Side-chain swaps in a minibinder against GspF

The target is general secretion pathway protein GspF, from Gammaproteobacteria.

Target sequence: MIKRPKTAEAYVSLVDQAIDEVEELRFACEYDGESMGTMPFLEPLEQMVKELRQSMADGSYQFENEDLNFIAVVDAAPDRQLPFKFLFRMINETHRKGLGVEEEEE

Starting binder sequence: NYLDKAEEILQDTLDKIDNVETDASDVVRNVVKGRVIRWAEFLVGQIKEMLEDESDPEERQELIEEFYEDLAKNLGNIHDFYLFLKEEKNQ

Predicted complex (target, then binder):
């Protein structure tokens, strides 16, 4: 189950958190001496999430009922290499459906 | 109580991470453990908020059962990531 953020600020915070998680994943890989070649998805994923964040900052971002470009990368990555896929899926659901509502159905 | 079970899942995951044998420094282990704690706190926050919005007992129980599955899966994925790093290092 995915609970979409109810405010724009919470939504941007999810995207910021996704960037932080990718950067820490890169740190863990580089600290232990692993090649970025064993996880080739990291650079494009980081770039695409940062581009999303930039579009939010400069006001060009729009909600669309279409998957964000990084979702294919997330889906293709092995689960044990990308342990926070849930975060990207929450961002994508919000992108497709808009912010969560504070009231429930009537 | 679902919070008690969440604590169990969290502690089990932390124990598993502590039991991974490694000749590397504890820096990556501590980073991974911090991520487990933050993800657990995040998911607990999510279920608390969802339960505030739901009054039907049957729906609340369904949300709680999904929460257990999500918590175990997400924390388990972080543990699996740590194992992946150690397996690559040990090869």
């Amino acid at each position: 189950m995915i609970k979409r953020p109810k405010t724009a600020e919470a939504y941007v915070s999810l995207v910021d958190q996704a960037i932080d998680e990718v950067e820490e994943l890169r740190f863990a890989c580089e600290y232990d001496g692993e090649s970025m070649g064993t996880m080739p998805f990291l650079e494009p994923l980081e770039q695409m999430v940062k581009e999303l964040r930039q579009s939010m900052a400069d006001g060009s971002y729009q909600f669309e009922n279409e998957d964000l470009n990084f979702i294919a990368v997330v889906d293709a990555a092995p689960d044990r290499q990308l342990p926070f896929k849930f975060l990207f899926r929450m961002i994508n659901e919000t992108h497709r459906k808009g912010l969560g509502v504070e009231e429930e159905e009537e | 109580n679902y919070l008690d079970k969440a604590e169990e899942i969290l502690q089990d995951t932390l124990d598993k991470i502590d039991n991974v044998e490694t000749d590397a420094s504890d820096v990556v282990r501590n980073v991974v453990k911090g991520r487990v704690i933050r993800w657990a706190e995040f998911l607990v926050g999510q279920i608390k908020e969802m339960l505030e919005d739901e009054s039907d007992p049957e729906e609340r129980q369904e949300l709680i059962e999904e929460f257990y599955e999500d918590l175990a899966k997400n924390l388990g994925n972080i543990h699996d990531f740590y194992l992946f790093l150690k397996e690559e290092k040990n090869q």

All structures and binding outcomes here were predicted by a computer model, and none was measured.

1. The first mutant carried W39L, in the binder's second helix. In the starting design, which served as the first baseline, Trp39 lay against target Phe84, Phe86 and Leu87. Introduced into this binder, W39L was a predicted setback for binding. The mutant could not be placed reliably on the target, so there were no contacts to show why leucine suited this hydrophobic patch less well.

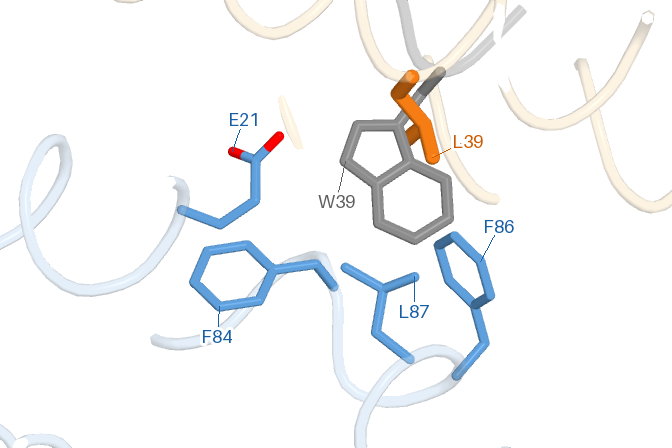
W39L beside target Glu21, Phe84, Phe86 and Leu87, with the old side chain in gray, the new one in orange and the target's residues in blue. These views use one predicted model apiece and draw its polar contacts as dashes; the text counts only contacts that most of the models share.

2. M50A and E87S were made together. Binder Met50, in the second helix, touched target Met1 and Lys3, while binder Glu87, in the third, formed a salt bridge with target Arg80. With these swaps, predicted binding weakened. No dependable complex emerged. Shortening the methionine may have cost packing, and serine cannot form a salt bridge, but the two effects could not be separated.

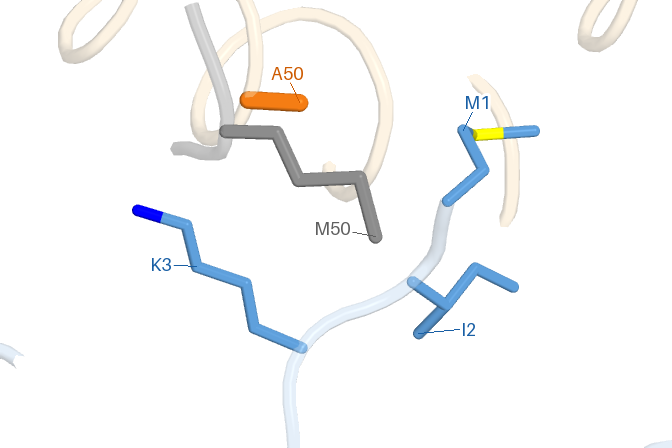
M50A beside target Met1, Ile2 and Lys3.

3. W39F was paired with F81E. Binder Trp39 met the patch around target Phe86, and binder Phe81, in the third helix, sat among target Leu25, Ala28, Gln81 and Pro83. In this mutant, interaction with the target was predicted to be disfavoured. Its bound position was uncertain. Burying a carboxylate among largely nonpolar groups is usually costly, although the swap at position 39 may also have contributed.

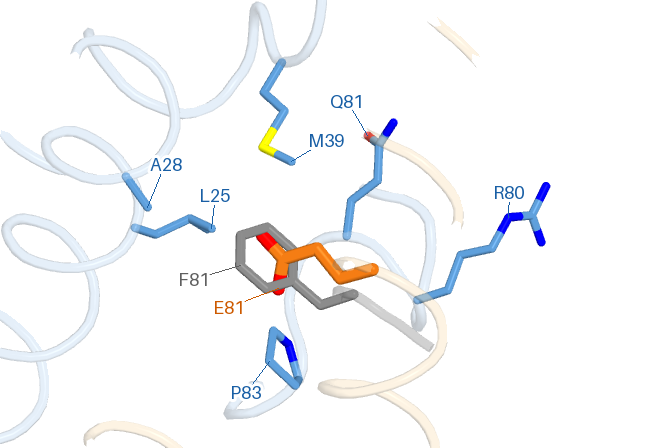
F81E among target Leu25, Ala28, Met39, Arg80, Gln81 and Pro83.

4. R35V came with F84P. Binder Arg35, in the second helix, made salt bridges with target Glu21 and Glu24, and binder Phe84, in the third, rested on target Met39, Arg80 and Gln81. The pair left the design a weaker binder in the prediction. The model settled on no clear arrangement. Proline removes the aromatic ring and tends to disrupt a helix, a plausible cause that was not tested apart from the valine.

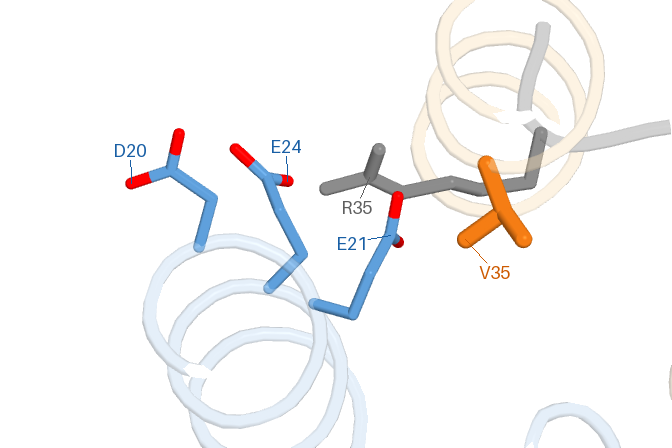
R35V beside target Asp20, Glu21 and Glu24.

5. D70E and F84E both altered the third helix. Binder Asp70 only grazed target Met1, whereas binder Phe84 covered target Met39, Arg80 and Gln81. After these swaps, the binder showed a computed loss in affinity relative to the baseline. There was no trustworthy structure to inspect. Trading a packed ring for a charge was chemically the larger change, but either swap could have mattered.

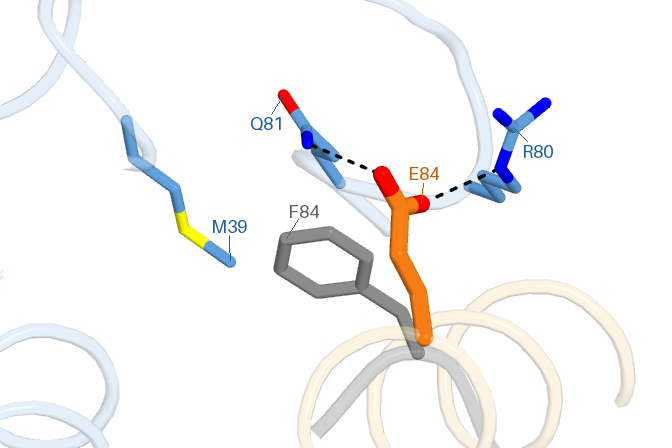
F84E beside target Met39, Arg80 and Gln81.

6. E66R reversed a charge in the third helix, where binder Glu66 leaned on target Met1. The swap appeared to leave predicted affinity for the target lower. The binding geometry was unresolved, and the old contact with methionine offered no clear explanation. The starting design remained the baseline.

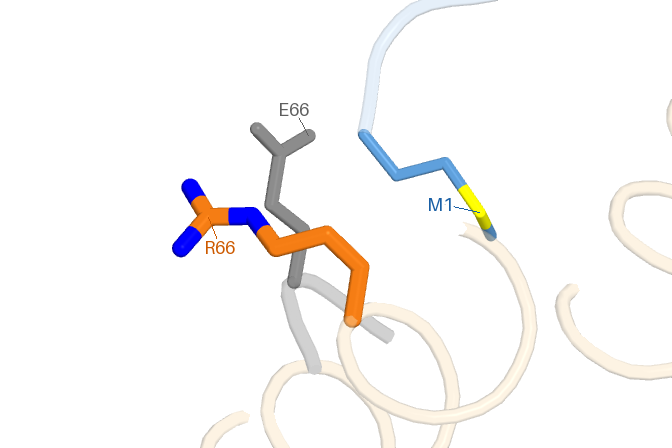
E66R beside target Met1.

7. R35M replaced the binder arginine that paired with target Glu21 and Glu24. Introduced into this binder, R35M was a predicted improvement for binding, and the mutant became the baseline. Met35 gave up the salt bridges and packed against target Glu24 and Leu25. Binder Phe81 also reached target Cys29 and Met39, and binder Glu88 no longer sat against the like-charged target Glu34. A flexible nonpolar chain probably seated the helices well enough to outweigh the lost ion pairs.

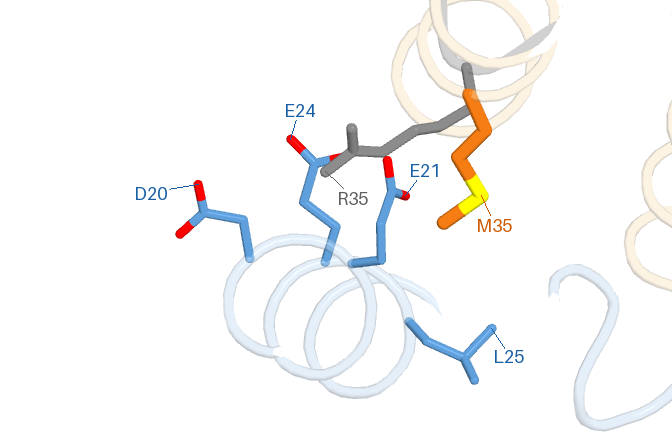
R35M beside target Asp20, Glu21, Glu24 and Leu25.

8. E88Q removed a charge near the end of the third helix, where binder Glu88 now rested on target Thr38. With E88Q, modelled binding held steady, and the baseline was unchanged. Gln88 only brushed target Glu34 and Thr38, and binder Lys89 lost its salt bridge to target Glu34. These peripheral contacts seemed to contribute little on balance.

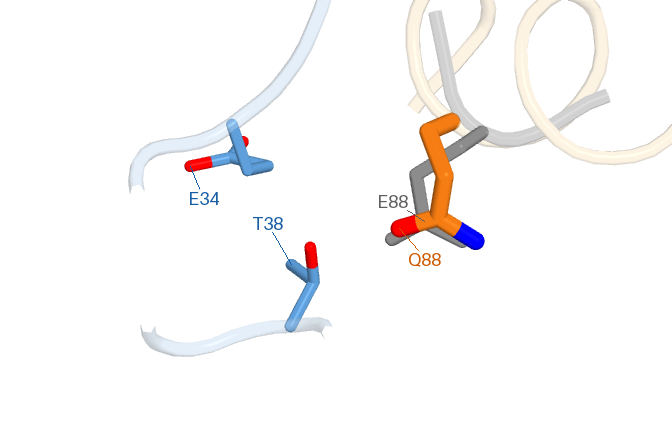
E88Q beside target Glu34 and Thr38.

9. D53E lengthened an acidic side chain in the second helix, where binder Asp53 formed salt bridges with target Lys3 and Lys6. In the D53E mutant, interaction with the target was predicted to be essentially unaffected, and the baseline stood. Glu53 kept both bridges but approached the like-charged target Glu105. Binder Met50 gained contact with target Ile2, while binder Lys89 parted from target Glu34. Either acid could apparently serve the lysines.

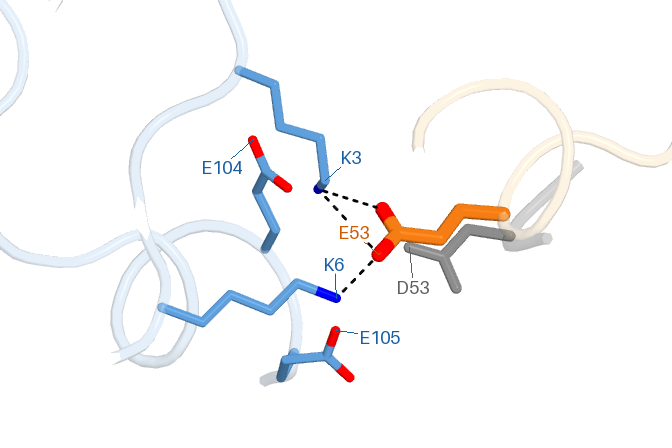
D53E beside target Lys3, Lys6, Glu104 and Glu105.

10. F81H changed the binder ring that was now surrounded by target Leu25, Ala28, Cys29, Met39, Arg80, Gln81 and Pro83. F81H left the design a far weaker binder in the prediction, and it was dropped. No convincing bound structure was found. Histidine is aromatic but smaller and more polar, so this pocket probably needed hydrophobic bulk, a reading consistent with the earlier mutant containing F81E.

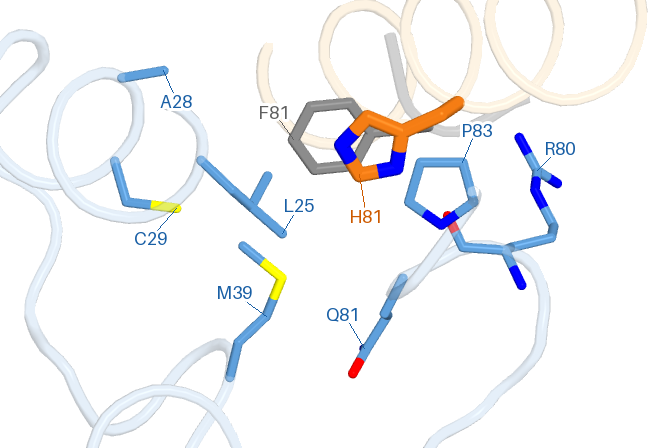
F81H among target Leu25, Ala28, Cys29, Met39, Arg80, Gln81 and Pro83.

11. V27Y and Q46R enlarged two side chains of the second helix. Binder Val27 touched target Phe27 and Tyr31, and binder Gln46 made glancing contact with target Lys3 and Met90. After these swaps, the binder showed a large loss in predicted affinity relative to the baseline, and neither was kept. The complex could not be modelled with confidence. Tyrosine may have crowded the target's rings, arginine may have been repelled by target Lys3, or both.

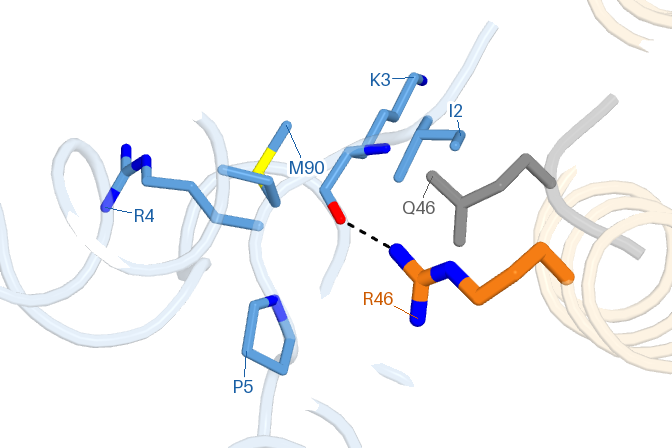
Q46R beside target Ile2, Lys3, Arg4, Pro5 and Met90.

12. A24L was combined with D53E. Binder Ala24, in the loop before the second helix, had no lasting contact with the target, and binder Asp53 paired with target Lys3 and Lys6. Together the swaps left predicted affinity higher, and both entered the baseline. Leu24 reached target Asp32. Glu53 held both lysines while lying near target Glu102, and binder Lys89 lost its bridge to target Glu34. Since D53E alone had been neutral, the gain probably came from the leucine's added packing.

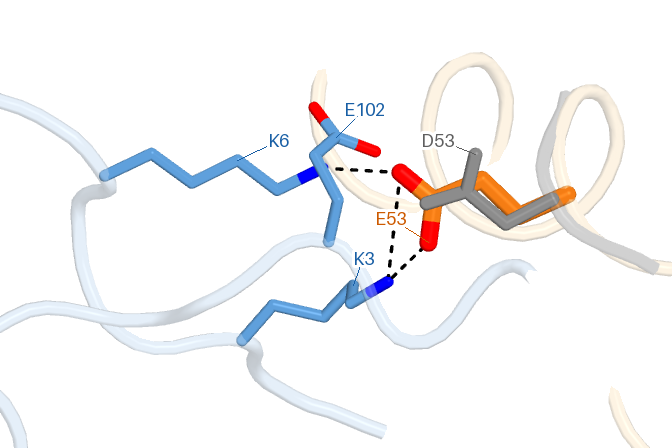
D53E beside target Lys3, Lys6 and Glu102.

13. L24E put an acid in place of the binder's loop leucine, which lay against target Asp32. Introduced into this binder, L24E was a setback for computed binding, so leucine stayed. Glu24 found no stable partner, binder Ser25 left target Tyr31, and binder Asp26 came close to target Asp32. New contacts from binder Val28 to target Ala28 and from binder Phe67 to target Met1 evidently did not compensate. Lost packing and repulsion between acids were the likely causes.

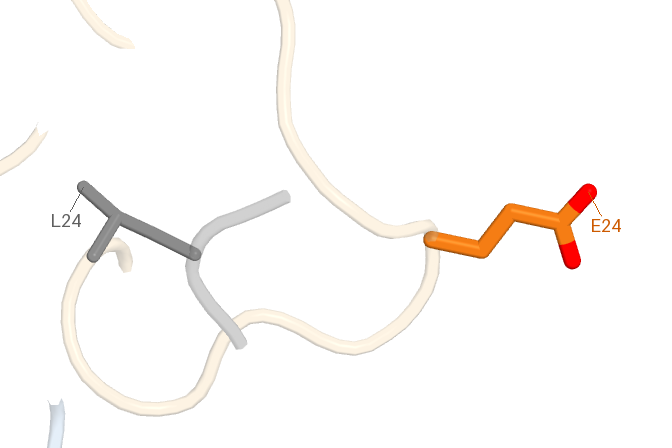
L24E, with the old binder laid onto the new pose and no target residue near enough to be drawn.

14. W39A was made together with E88Q. Binder Trp39 lay against target Phe84, Phe86 and Leu87, and binder Glu88 against target Thr38. With these swaps, predicted binding improved greatly, and both were carried forward. Ala39 retained contact with target Phe86, and Gln88 with target Thr38. Binder Val31, Phe42 and Gln46 gained packing against target Glu24, Leu87 and Met90, respectively, while binder Leu43 left target Phe86. E88Q had been neutral on an earlier baseline, which pointed to the alanine: removing a bulky ring may have let the second helix settle closer. Leucine had fared poorly here, perhaps because it lost the ring's contacts without freeing enough room, though it was tested in a different background.

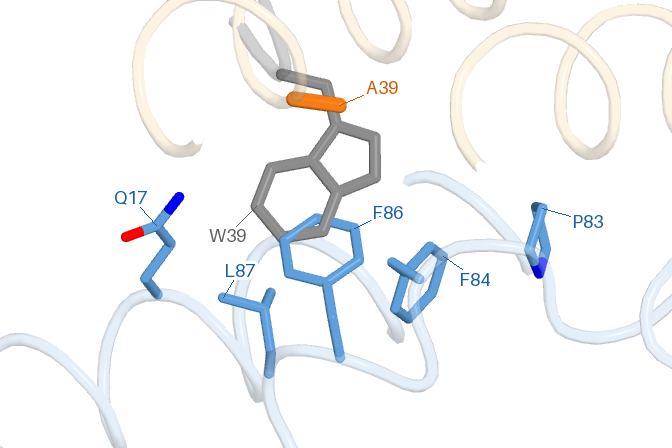
W39A beside target Gln17, Pro83, Phe84, Phe86 and Leu87.

15. E53H was paired with N74F. Binder Glu53 bridged to target Lys3 and Lys6, and binder Asn74, in the third helix, touched target Phe86. In this mutant, interaction with the target was predicted to be disfavoured, and the baseline was retained. His53 lost both bridges and lay against target Glu102, although binder Glu49 picked up target Lys6. Phe74 still met target Phe86, but binder Ala39 lost that contact and binder Gln46 left target Met90. The missing charge, crowding by the new ring, or both could have been responsible.

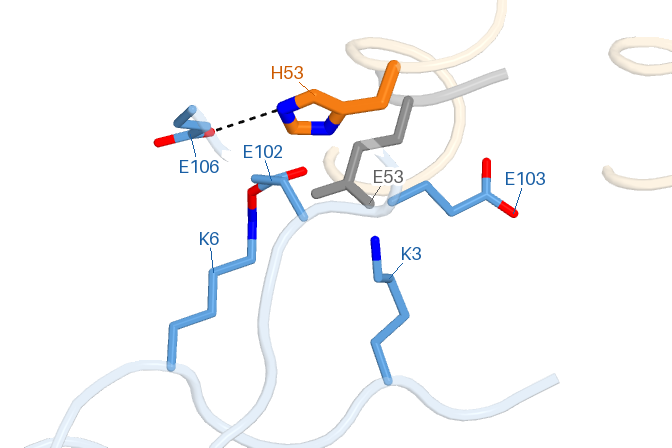
E53H beside target Lys3, Lys6, Glu102, Glu103 and Glu106.

16. E66R and E87Q replaced two acids in the third helix. Binder Glu66 touched target Met1, and binder Glu87 formed a salt bridge with target Arg80. After these swaps, the binder showed near parity with the baseline in predicted affinity, and neither was adopted. Arg66 scarcely reached target Met1, while Gln87 made a hydrogen bond to target Arg80 that may have stood in for the bridge. The contacts did not explain why E66R was tolerated here but not in the starting design.

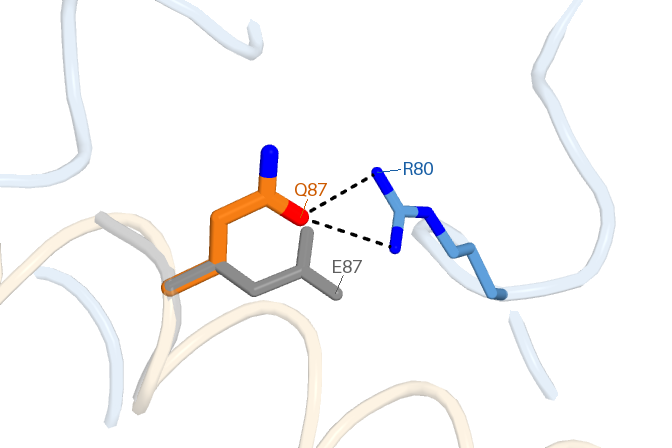
E87Q beside target Arg80.

17. V31A trimmed binder Val31, which lay in the second helix against target Glu24 and Phe27. The swap seemed to leave predicted affinity where it was, and valine was retained. Ala31 lost target Glu24 but still touched target Phe27, suggesting that valine's extra bulk added little.

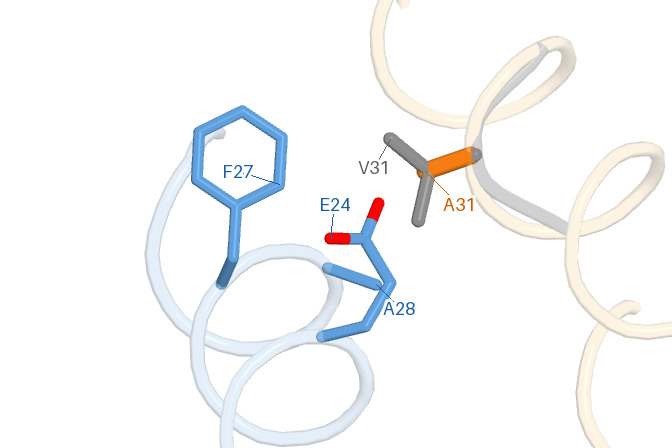
V31A beside target Glu24, Phe27 and Ala28.

The best design overall was mutant 14, which carried A24L, R35M, W39A, D53E and E88Q. It was predicted to bind far better than the starting design, and its interface was modelled with confidence.

Final binder sequence: NYLDKAEEILQDTLDKIDNVETDLSDVVRNVVKGMVIRAAEFLVGQIKEMLEEESDPEERQELIEEFYEDLAKNLGNIHDFYLFLKEQKNQ

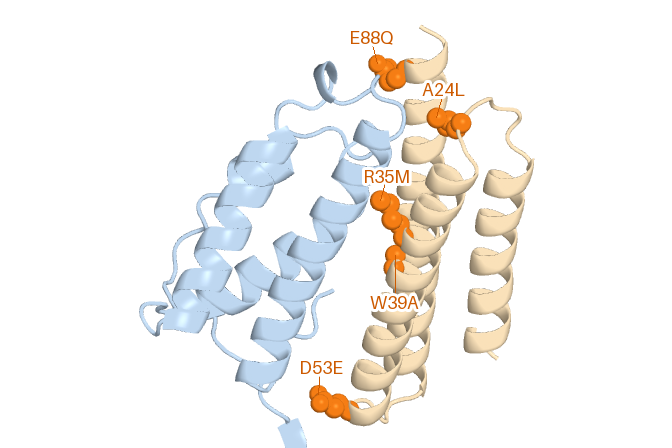
The whole final complex, with the target in pale blue, the binder in pale orange and the side chains that differ from the start as orange spheres.

Against this target, the predictions favoured nonpolar side chains sized to their sites. The clearest case was binder Phe81, in the pocket around target Leu25, Ala28, Cys29 and Pro83. They also favoured methionine at binder position 35, reaching target Leu25, and leucine at position 24, against target Asp32. At position 39, the best design had a small alanine facing target Phe86, with binder Phe42 nearby covering target Leu14, Phe86, Leu87 and Met90. Binder Val27, Met50 and Phe84 looked worth keeping, although each was changed only alongside another swap.

Among polar contacts, the predictions were consistent with an acid of either length at binder position 53, facing target Lys3 and Lys6, and with glutamate or glutamine at position 87, facing target Arg80. Binder positions 31 and 88 tolerated modest changes. The choices to avoid were a polar residue at binder position 81, an acid at 24 and, at least in the starting background, leucine at 39 or arginine at 66. Paired swaps also gave less certain warnings against proline or glutamate at 84, tyrosine at 27, arginine at 46 and phenylalanine at 74.